# Side-chain substitutions in a nanobody against a bacterial phosphatase-domain protein

Target, a bacterial phosphotyrosine protein phosphatase I domain-containing protein: MKKILFVCTGNSCRSPMAEGLLEKMFEEKGIQNIEVFSAGINPVPGEPPARDAIEVLRREGVDISNHRGAYITYDLISQADLILVMGKTHKEKILAMGPQVKGRIFLLREFAGDWTEDENLDITDPIGQPISVYEKCLLEIKNALKKALPKIIEMVEEPDGNSNRK

Starting nanobody: QVQLVETGGGSVQAGDSLTLSCAASERIEGLPIIGWYRQVPGKEREPVAALFPVFNIANYADSVEGRFTISRDNAKNTMYLRMSSLKPEDTAVYYCAAMDAGSTSFANGYWGQGTQVTVSS

Co-folded model of the target and the binder:
């Protein structure tokens, strides 16, 4: 079972959106043996997703209304085979928590292949902004996940090399 | 401090193959990403191919998919780019680059000096 962890600050918008979208993409392709989950650096524990995040994902046929905010923990990052973060601050915090994950943690857009020298790869936090900013955030996440999906599938189909026999 | 040295550039004709090498001063399997960029004069450098060593998977630009193959030899601490079915549009300076763990782009990563590839009609 491969495990994919998304991380943002509040775990109320960006990371639950990414989780829900990727789960739908796996369902559509009949992909099994993957667990997707998300957490936040500084969530309000138990809080549902932002109202506008629920709405823009509903338009994609994805229901995240049952998601509840959760703190990132050392156990979560240790269990994850791939950690996809929304911004560089999240990457820095996770690496400080568990430096051993350095080869399997990436910004989502970094993993998707957006490696221009000057481009800011952070996915903008839409909290406190109009729904149009949530729509833009959704599109940014969706496009990155579409590019990342073939690599994620390849990772799952490879023999379980992350099973630690060494 | 990672040092990267490219070799293998040269002049070839369209349809030919060429293999570039990138020798690294540190172990490749310890890098989050290592790969190839190219630059046509007057344009920005663009990504060509990259390797994610932990997952042993590769990513390719659409323009080279199916023609180029990135690989590595951990014993020699060397990454390769095998370029086949070369086109005049592949003419560029090719750079080996590696991203360190704290970077969000290759801008703060490590770069080789570049090697010229010229493909004639």
């Amino acid at each position: 079972m491969k495990k994919i962890l998304f991380v943002c600050t509040g775990n109320s918008c960006r990371s639950p959106m990414a989780e829900g979208l990727l789960e739908k993409m796996f369902e559509e392709k009949g992909i099994q043996n993957i667990e997707v989950f998300s957490a936040g650096i500084n969530p309000v524990p138990g809080e549902p997703p932002a109202r506008d995040a629920i709405e823009v994902l509903r338009r994609e046929g994805v229901d995240i209304s049952n998601h509840r905010g959760a703190y990132i923990t050392y156990d979560l990052i240790s269990q994850a085979d791939l950690i996809l973060v929304m911004g560089k601050t999240h990457k820095e915090k996770i690496l400080a928590m568990g430096p051993q994950v350095k080869g399997r943690i990436f910004l989502l857009r970094e993993f998707a292949g957006d490696w221009t020298e000057d481009e800011n790869l952070d996915i903008t936090d839409p909290i406190g902004q109009p729904i149009s900013v949530y729509e833009k955030c959704l599109l940014e996440i969706k496009n990155a996940l579409k590019k990342a999906l073939p690599k994620i599938i390849e990772m799952v189909e490879e023999p379980d090399g992350n099973s630690n026999r060494k | 401090q990672v040092q990267l040295v490219e070799t293998g550039g040269g002049s070839v004709q369209a349809g030919d193959s060429l293999t570039l090498s990138c020798a690294a001063s540190e172990r490749i399997e310890g890098l989050p990403i290592i790969g190839w960029y190219r630059q046509v004069p007057g344009k920005e450098r663009e990504p060509v191919a990259a390797l994610f060593p932990v997952f042993n998977i590769a990513n390719y630009a659409d323009s080279v998919e199916g023609r180029f193959t990135i690989s590595r030899d951990n014993a020699k601490n060397t990454m390769y780019l095998r370029m086949s079915s070369l086109k005049p549009e592949d003419t560029a300076v090719y750079y080996c680059a590696a991203m360190d763990a704290g970077s969000t782009s290759f801008a703060n990563g490590y770069w080789g000096q570049g090697t010229q590839v010229t493909v004639s009609s």

The site on the target combined hydrophobic residues (Leu82, Phe106 and Leu107 on strands, Phe111 and Met155 on helices, Trp115 on a loop) with charged ones, including Lys88, Lys91, Lys102, Arg104, Glu110, Glu117 and Lys151. Every structure and binding effect described here was predicted computationally, not measured.

Numbering runs sequentially along each chain, without an antibody scheme. Substitutions are always in the nanobody, and "the parent" means the best design so far, initially the starting sequence.

## Mutant 1

This mutant had methionine in place of Phe55, tryptophan in place of Ile57, valine in place of Ala101 and leucine in place of Ser105. In CDR2, Phe55 had rested against target Leu82, Arg104, Phe106 and Met155, and Ile57 against target Lys151 and Glu154. In CDR3, Ala101 had met target Lys102, while Ser105 grazed target Glu117.

It scored far below the parent. No reliable binding pose emerged, so contacts could not identify the culprit.

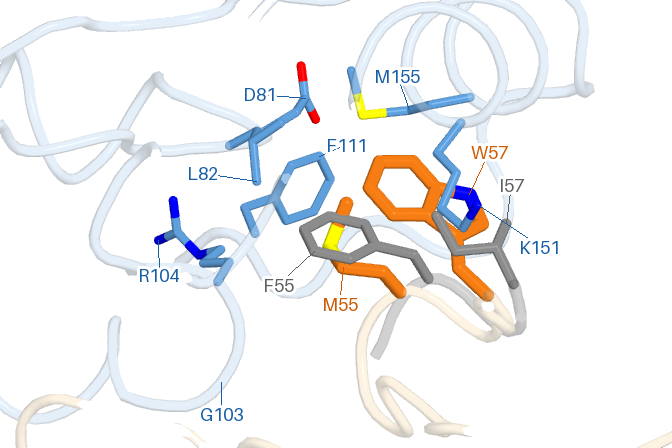
Methionine in place of Phe55 and tryptophan in place of Ile57 (old side chains gray, new orange), with target residues including Leu82, Arg104 and Lys151 in blue. Each close-up shows one of several predicted models, with close polar atoms joined by dashes; the text follows the consensus of the predictions, so the two can differ.

## Mutant 2

Lysine went in place of Phe55, and alanine in place of Thr104, which had leaned on target Lys88 and Leu107.

Predicted affinity fell steeply, and the pose was uncertain. A positive charge may suit the hydrophobic patch beside target Arg104 poorly, though the lysine was not tested alone.

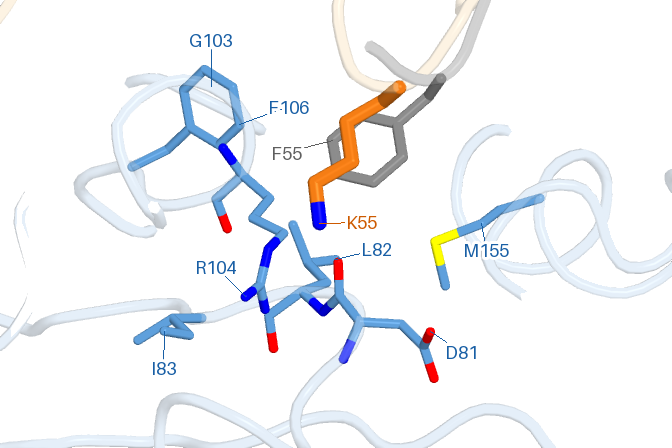
Lysine in place of Phe55, overlaid on the parent's pose near target Leu82, Arg104 and Phe106.

## Mutant 3

Here valine stood in place of Phe55, and alanine in place of Ser105, the marginal neighbor of target Glu117.

The pair ranked worse. Val55 kept only target Arg104 from the ring's partners, while Ala105 still skimmed Glu117. Packing elsewhere against target Glu110, Glu117 and Glu154 also disappeared. Valine was probably too short to span the patch.

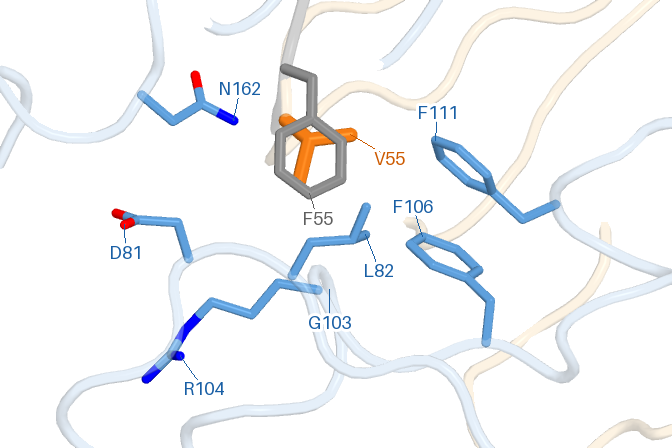
Valine in place of Phe55, with target Leu82, Arg104 and Phe106.

## Mutant 4

The substitutions were valine in place of Phe52, methionine in place of both Asn56 and Ile57, and leucine in place of Ala101. Phe52 had nestled against target Phe106 and Phe111, whereas Asn56 hardly reached target Glu158.

This mutant ranked far worse and could not be placed with confidence. Removing a ring from that aromatic cluster was one plausible cause.

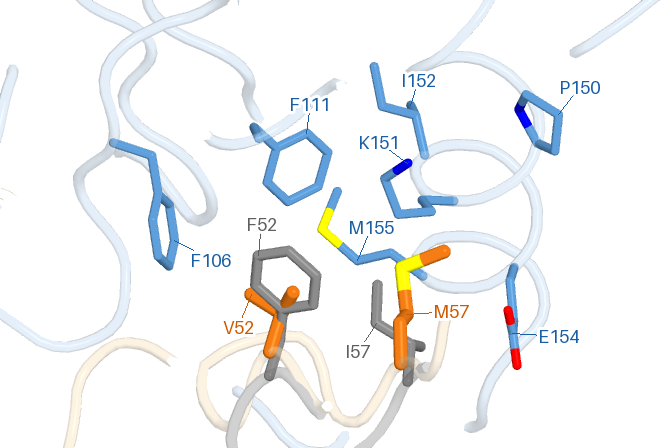
Methionine in place of Ile57 and valine in place of Phe52, overlaid on the parent's pose near target Phe106, Phe111 and Lys151.

## Mutant 5

Proline in place of Ile33, a CDR1 contact for target Phe106, came with valine in place of Phe55, methionine in place of Ile57 and arginine in place of Ser105.

A large drop in predicted affinity followed, with no dependable pose. Proline, lacking a backbone NH, may have disturbed CDR1 on top of the shortening at position 55.

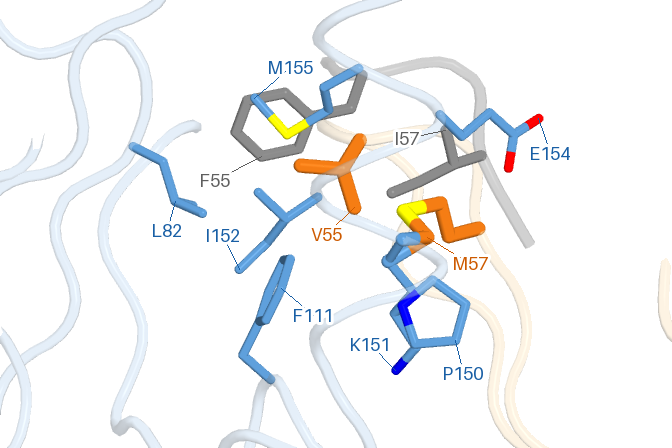
Valine in place of Phe55 and methionine in place of Ile57, with target Leu82, Lys151 and Met155.

## Mutant 6

This one carried phenylalanine in place of Ile33 and arginine in place of Asn59. The isoleucine had touched target Phe106, and the asparagine target Trp115 and Lys151.

It scored far below the parent, its binding mode unresolved. Crowding by the ring or repulsion between arginine and target Lys151 could have contributed.

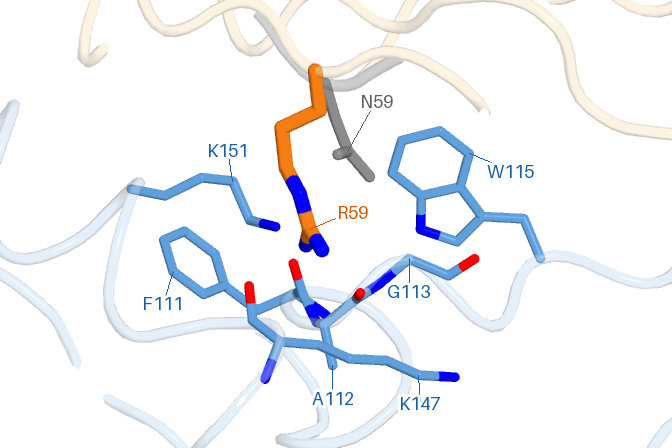
Arginine in place of Asn59, overlaid on the parent's pose near target Trp115 and Lys151.

## Mutant 7

Valine in place of Ile33 and proline in place of Phe55 altered two residues that shared target Phe106 as a partner.

Predicted affinity fell sharply, and no convincing complex was found. Both substitutions removed hydrophobic surface, and proline may also have bent CDR2.

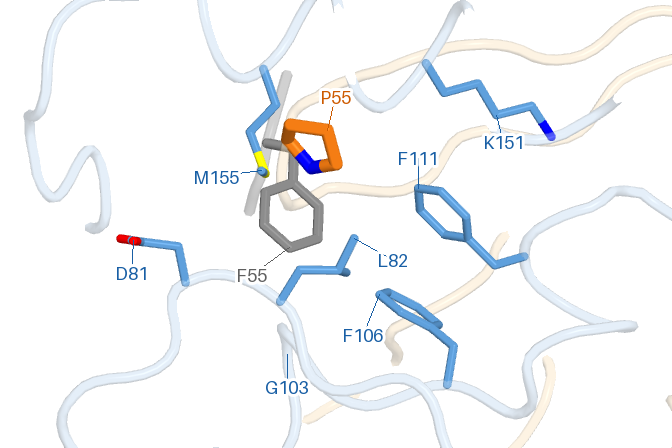
Proline in place of Phe55, with target Leu82, Phe106 and Met155.

## Mutant 8

Asparagine went in place of both Phe52 and Phe55, which together had covered target Leu82, Phe106, Phe111 and Met155.

The result ranked far worse and lacked a trustworthy pose. Small polar amides were presumably poor cover for so nonpolar a surface.

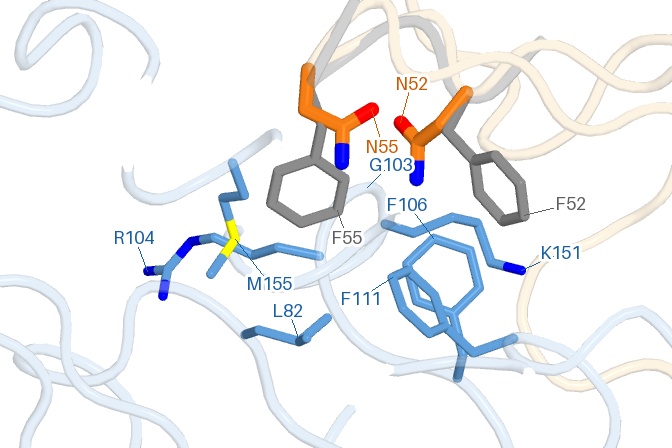
Asparagine in place of Phe52 and Phe55, overlaid on the parent's pose near target Leu82, Phe106 and Phe111.

## Mutant 9

This mutant had aspartate in place of Gly30, glutamine in place of Pro32, serine in place of Asn56 and glycine in place of Ser105. The old residues had brushed the target: Gly30 at Lys102, Pro32 at Lys102 and Phe106, Asn56 at Glu158 and Ser105 at Glu117.

It scored above the parent, and all four substitutions were carried forward. Gln32 hydrogen-bonded to target Lys91 and the backbone of Lys102 and Ile105, and lay against target Phe106. The Gly105 backbone bonded to target Glu110, and nanobody Phe52 gained target Lys151. Asp30 and Ser56 found no consistent partner. The new hydrogen bonds were the likeliest source of the gain, though no substitution was isolated.

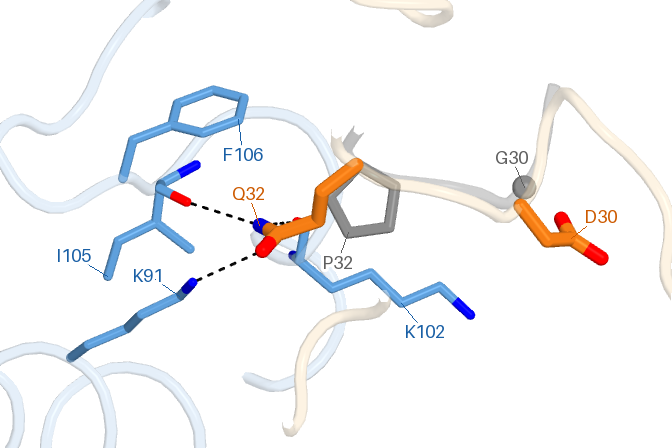
Glutamine in place of Pro32 and aspartate in place of Gly30, with target Lys91, Lys102, Ile105 and Phe106.

## Mutant 10

The new parent received serine in place of both Phe52 and Asn59, glycine in place of Ser103 and arginine in place of its own Phe106. Ser103 had made a backbone hydrogen bond to target Lys91, and the other three had all touched target Trp115.

Predicted affinity plunged, leaving no credible pose. Stripping the packing around the target's aromatic residues was a likely cause.

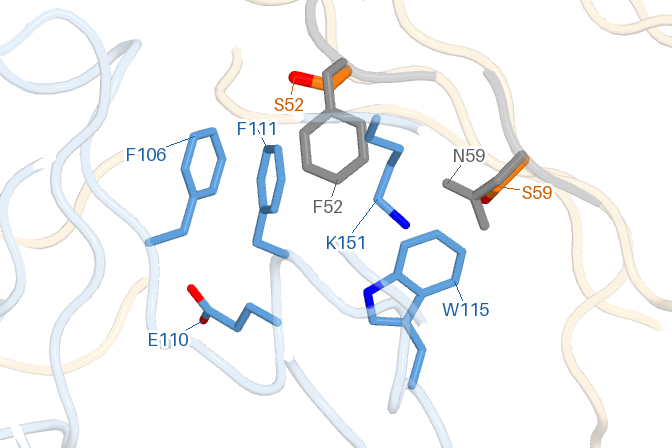
Serine in place of Phe52 and Asn59, overlaid on the parent's pose near target Phe111, Trp115 and Lys151.

## Mutant 11

Valine in place of Ile33 accompanied arginine in place of Ile57, asparagine in place of Thr104 and tyrosine in place of nanobody Phe106. Ile57 had lain along target Lys151, Glu154 and Met155, while Thr104 had only grazed target Lys88, Leu107 and Glu110.

The combination ranked far worse. Without a reliable pose, the cause stayed open.

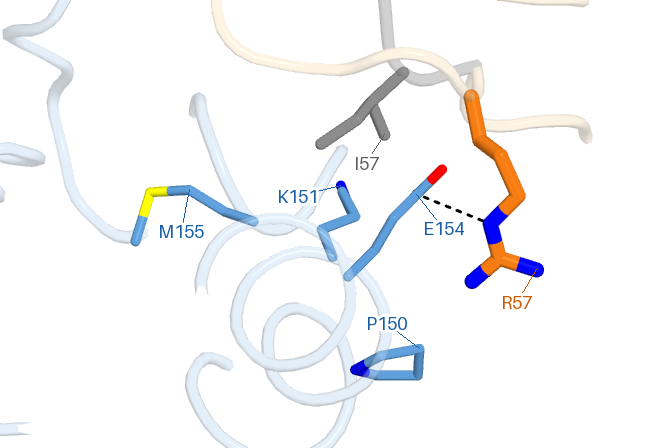
Arginine in place of Ile57, with target Lys151, Glu154 and Met155.

## Mutant 12

Glycine went in place of Ser56, which had no regular partner, and leucine in place of Ser103, whose backbone bonded to target Lys91.

This scored below the parent. The bond survived and Gly56 stayed unengaged, so the contacts did not explain the loss.

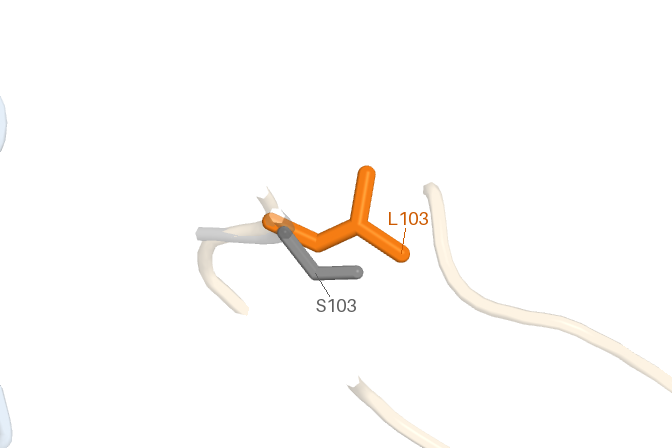
Leucine in place of Ser103, with no target residue near enough to draw.

## Mutant 13

Leucine in place of Phe52 and glutamine in place of Phe55 changed two rings that both met target Phe106 and Phe111 in this parent.

Predicted affinity fell a long way. Leu52 kept those partners but lost target Trp115 and Lys151. Gln55 hydrogen-bonded to the backbone of target Gly103 but retained only Phe106 of its former target contacts. The new bond apparently could not repay the lost packing.

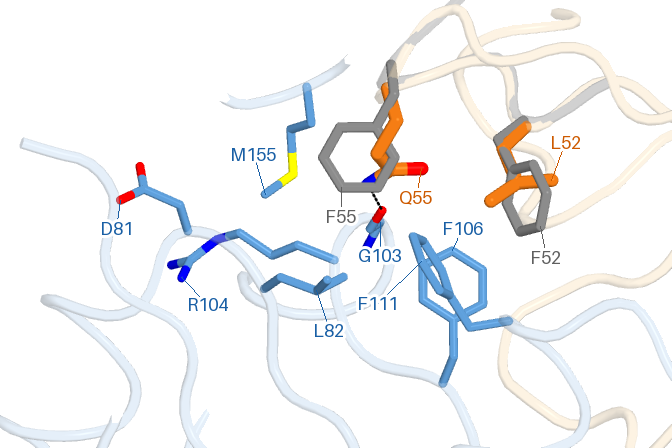
Glutamine in place of Phe55 and leucine in place of Phe52, with target Gly103, Phe106 and Phe111.

## Mutant 14

Lysine stood in place of Ala50 and leucine in place of nanobody Phe106, both former neighbors of target Trp115.

The mutant ranked about level with the parent, which was kept. Lys50 still touched the tryptophan but sat near the like charge of target Lys151, and Leu106 had no lasting contact. Nanobody Asn59 gained a hydrogen bond to that target lysine, while Ser103 lost its bond to target Lys91. Gains and losses may have cancelled.

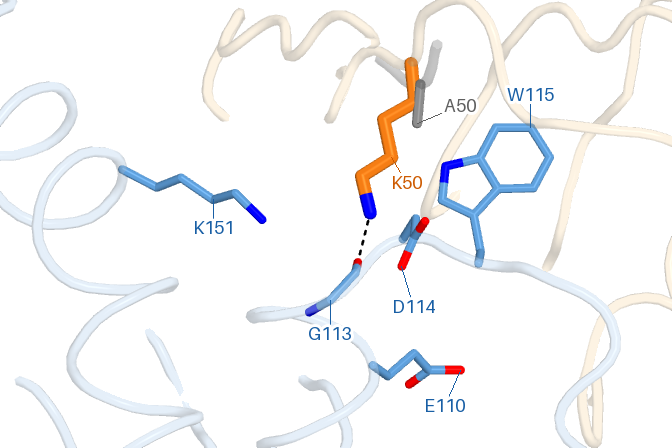
Lysine in place of Ala50, with target Trp115 and Lys151.

## Mutant 15

Lysine in place of Thr104 was paired with serine in place of Gly105. The threonine had lightly touched target Lys88, Leu107 and Glu110, and the glycine backbone had bonded to that glutamate.

It scored far below the parent. Both new residues made only glancing contacts, the backbone bonds to target Glu110 and Lys91 vanished, and nanobody Met99 left Glu110. CDR3 had probably shifted, whether from losing glycine's flexibility or from bringing a positive charge toward target Lys88.

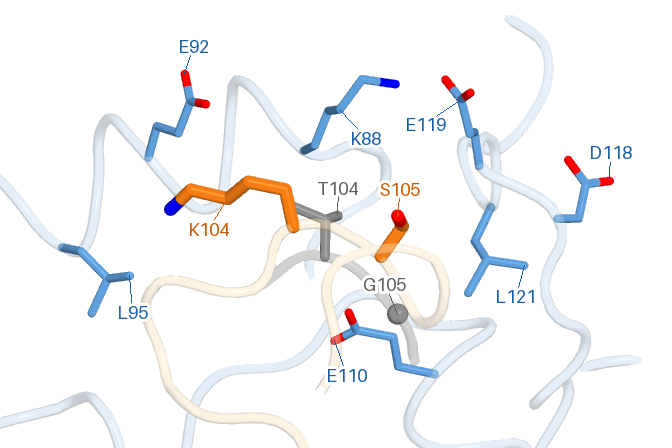
Lysine in place of Thr104 and serine in place of Gly105, with target Lys88, Glu92 and Glu110.

## Mutant 16

The substitutions were alanine in place of Gln32, valine in place of Ile33, asparagine in place of Ser56 and glutamate in place of Ser103. Gln32 had bonded to target Lys91, Lys102 and Ile105 and, like Ile33, pressed against target Phe106.

This mutant ranked worse. Ala32 made none of those bonds, and both it and Val33 scarcely reached the ring. Glu103 kept the backbone bond to target Lys91, and Asn56 brushed target Glu154. A loosened CDR1 seemed the most likely reason.

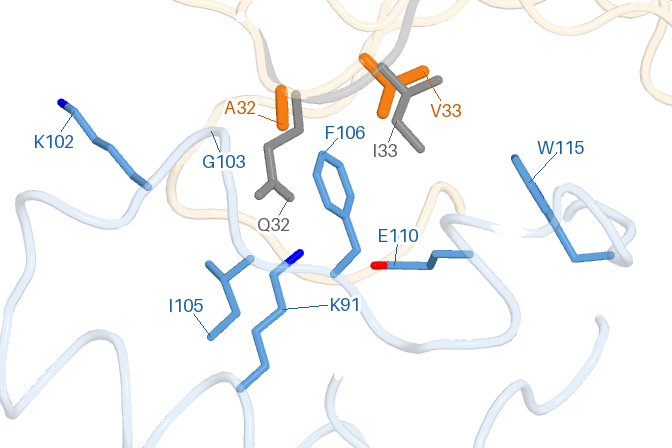
Alanine in place of Gln32 and valine in place of Ile33, with target Lys91, Lys102, Ile105 and Phe106.

## Mutant 17

Methionine went in place of Ile33, the partner of target Phe106, and valine in place of Ala101, which had skimmed target Lys91, Leu95 and Lys102.

Predicted affinity hardly moved, so the parent stayed. Met33 switched to target Trp115, Val101 settled against target Leu95 and Lys102, and nanobody Thr104 reached target Leu121. Losing the Ser103 bond to target Lys91 may have offset the added packing.

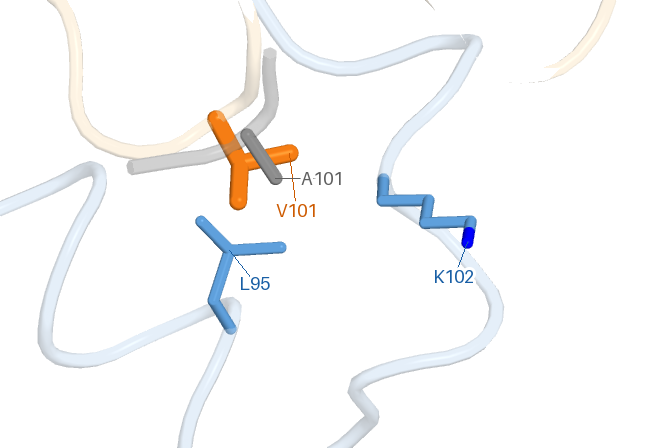
Valine in place of Ala101, with target Leu95 and Lys102.

## Mutant 18

Leucine in place of Phe55 came with isoleucine in place of Thr104. The ring had covered target Leu82, Arg104, Phe106, Phe111 and Met155, while the threonine sat loosely by target Lys88, Leu107 and Glu110.

Predicted affinity rose, and both substitutions were kept. Ile104 fitted against target Lys88, Leu107 and Leu121. Leu55 held only target Arg104 and Phe111, though nanobody Ile57 now reached Phe111 too. The extra nonpolar surface at 104 plausibly drove the gain, but neither substitution was tested alone.

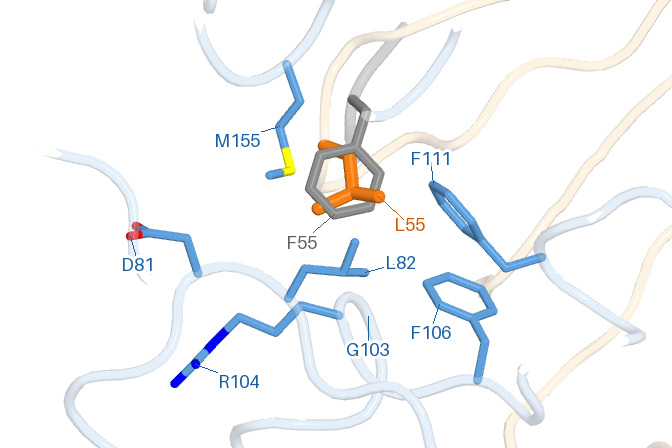
Leucine in place of Phe55, with target Arg104, Phe106 and Phe111.

## The best design and what the predictions favor

Mutant 18 was the best overall: QVQLVETGGGSVQAGDSLTLSCAASERIEDLQIIGWYRQVPGKEREPVAALFPVLSIANYADSVEGRFTISRDNAKNTMYLRMSSLKPEDTAVYYCAAMDAGSIGFANGYWGQGTQVTVSS

Carrying Asp30, Gln32, Leu55, Ser56, Ile104 and Gly105, it ranked far better than the start, with moderate confidence in its predicted interface. In this model, Asp30 also formed a salt bridge with target Lys102.

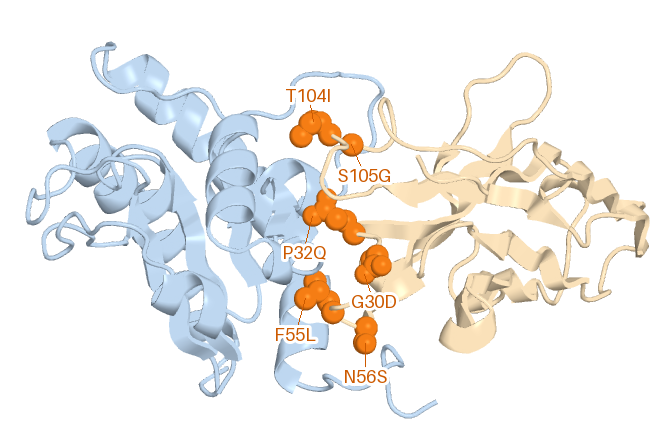
The final complex, with the target pale blue, the nanobody pale orange and side chains that differ from the start as orange spheres.

The predictions favor hydrophobic cover for target Phe106 and Phe111, supplied by nanobody Ile33, Phe52, Ile57 and leucine or phenylalanine at 55. Target Trp115 stayed surrounded by nanobody Tyr37, Pro47, Ala50, Asn59 and Phe106. Beyond that core, they favor glutamine at 32 to hydrogen-bond to the target's backbone, isoleucine at 104 against target Leu107 and Leu121, and glycine at 105 for a backbone bond to target Glu110.

They disfavor replacing Phe52 or Ile57, putting short, polar or charged side chains at 55, and putting lysine or asparagine at 104. All of these were tried only alongside other substitutions, so each preference remains an inference.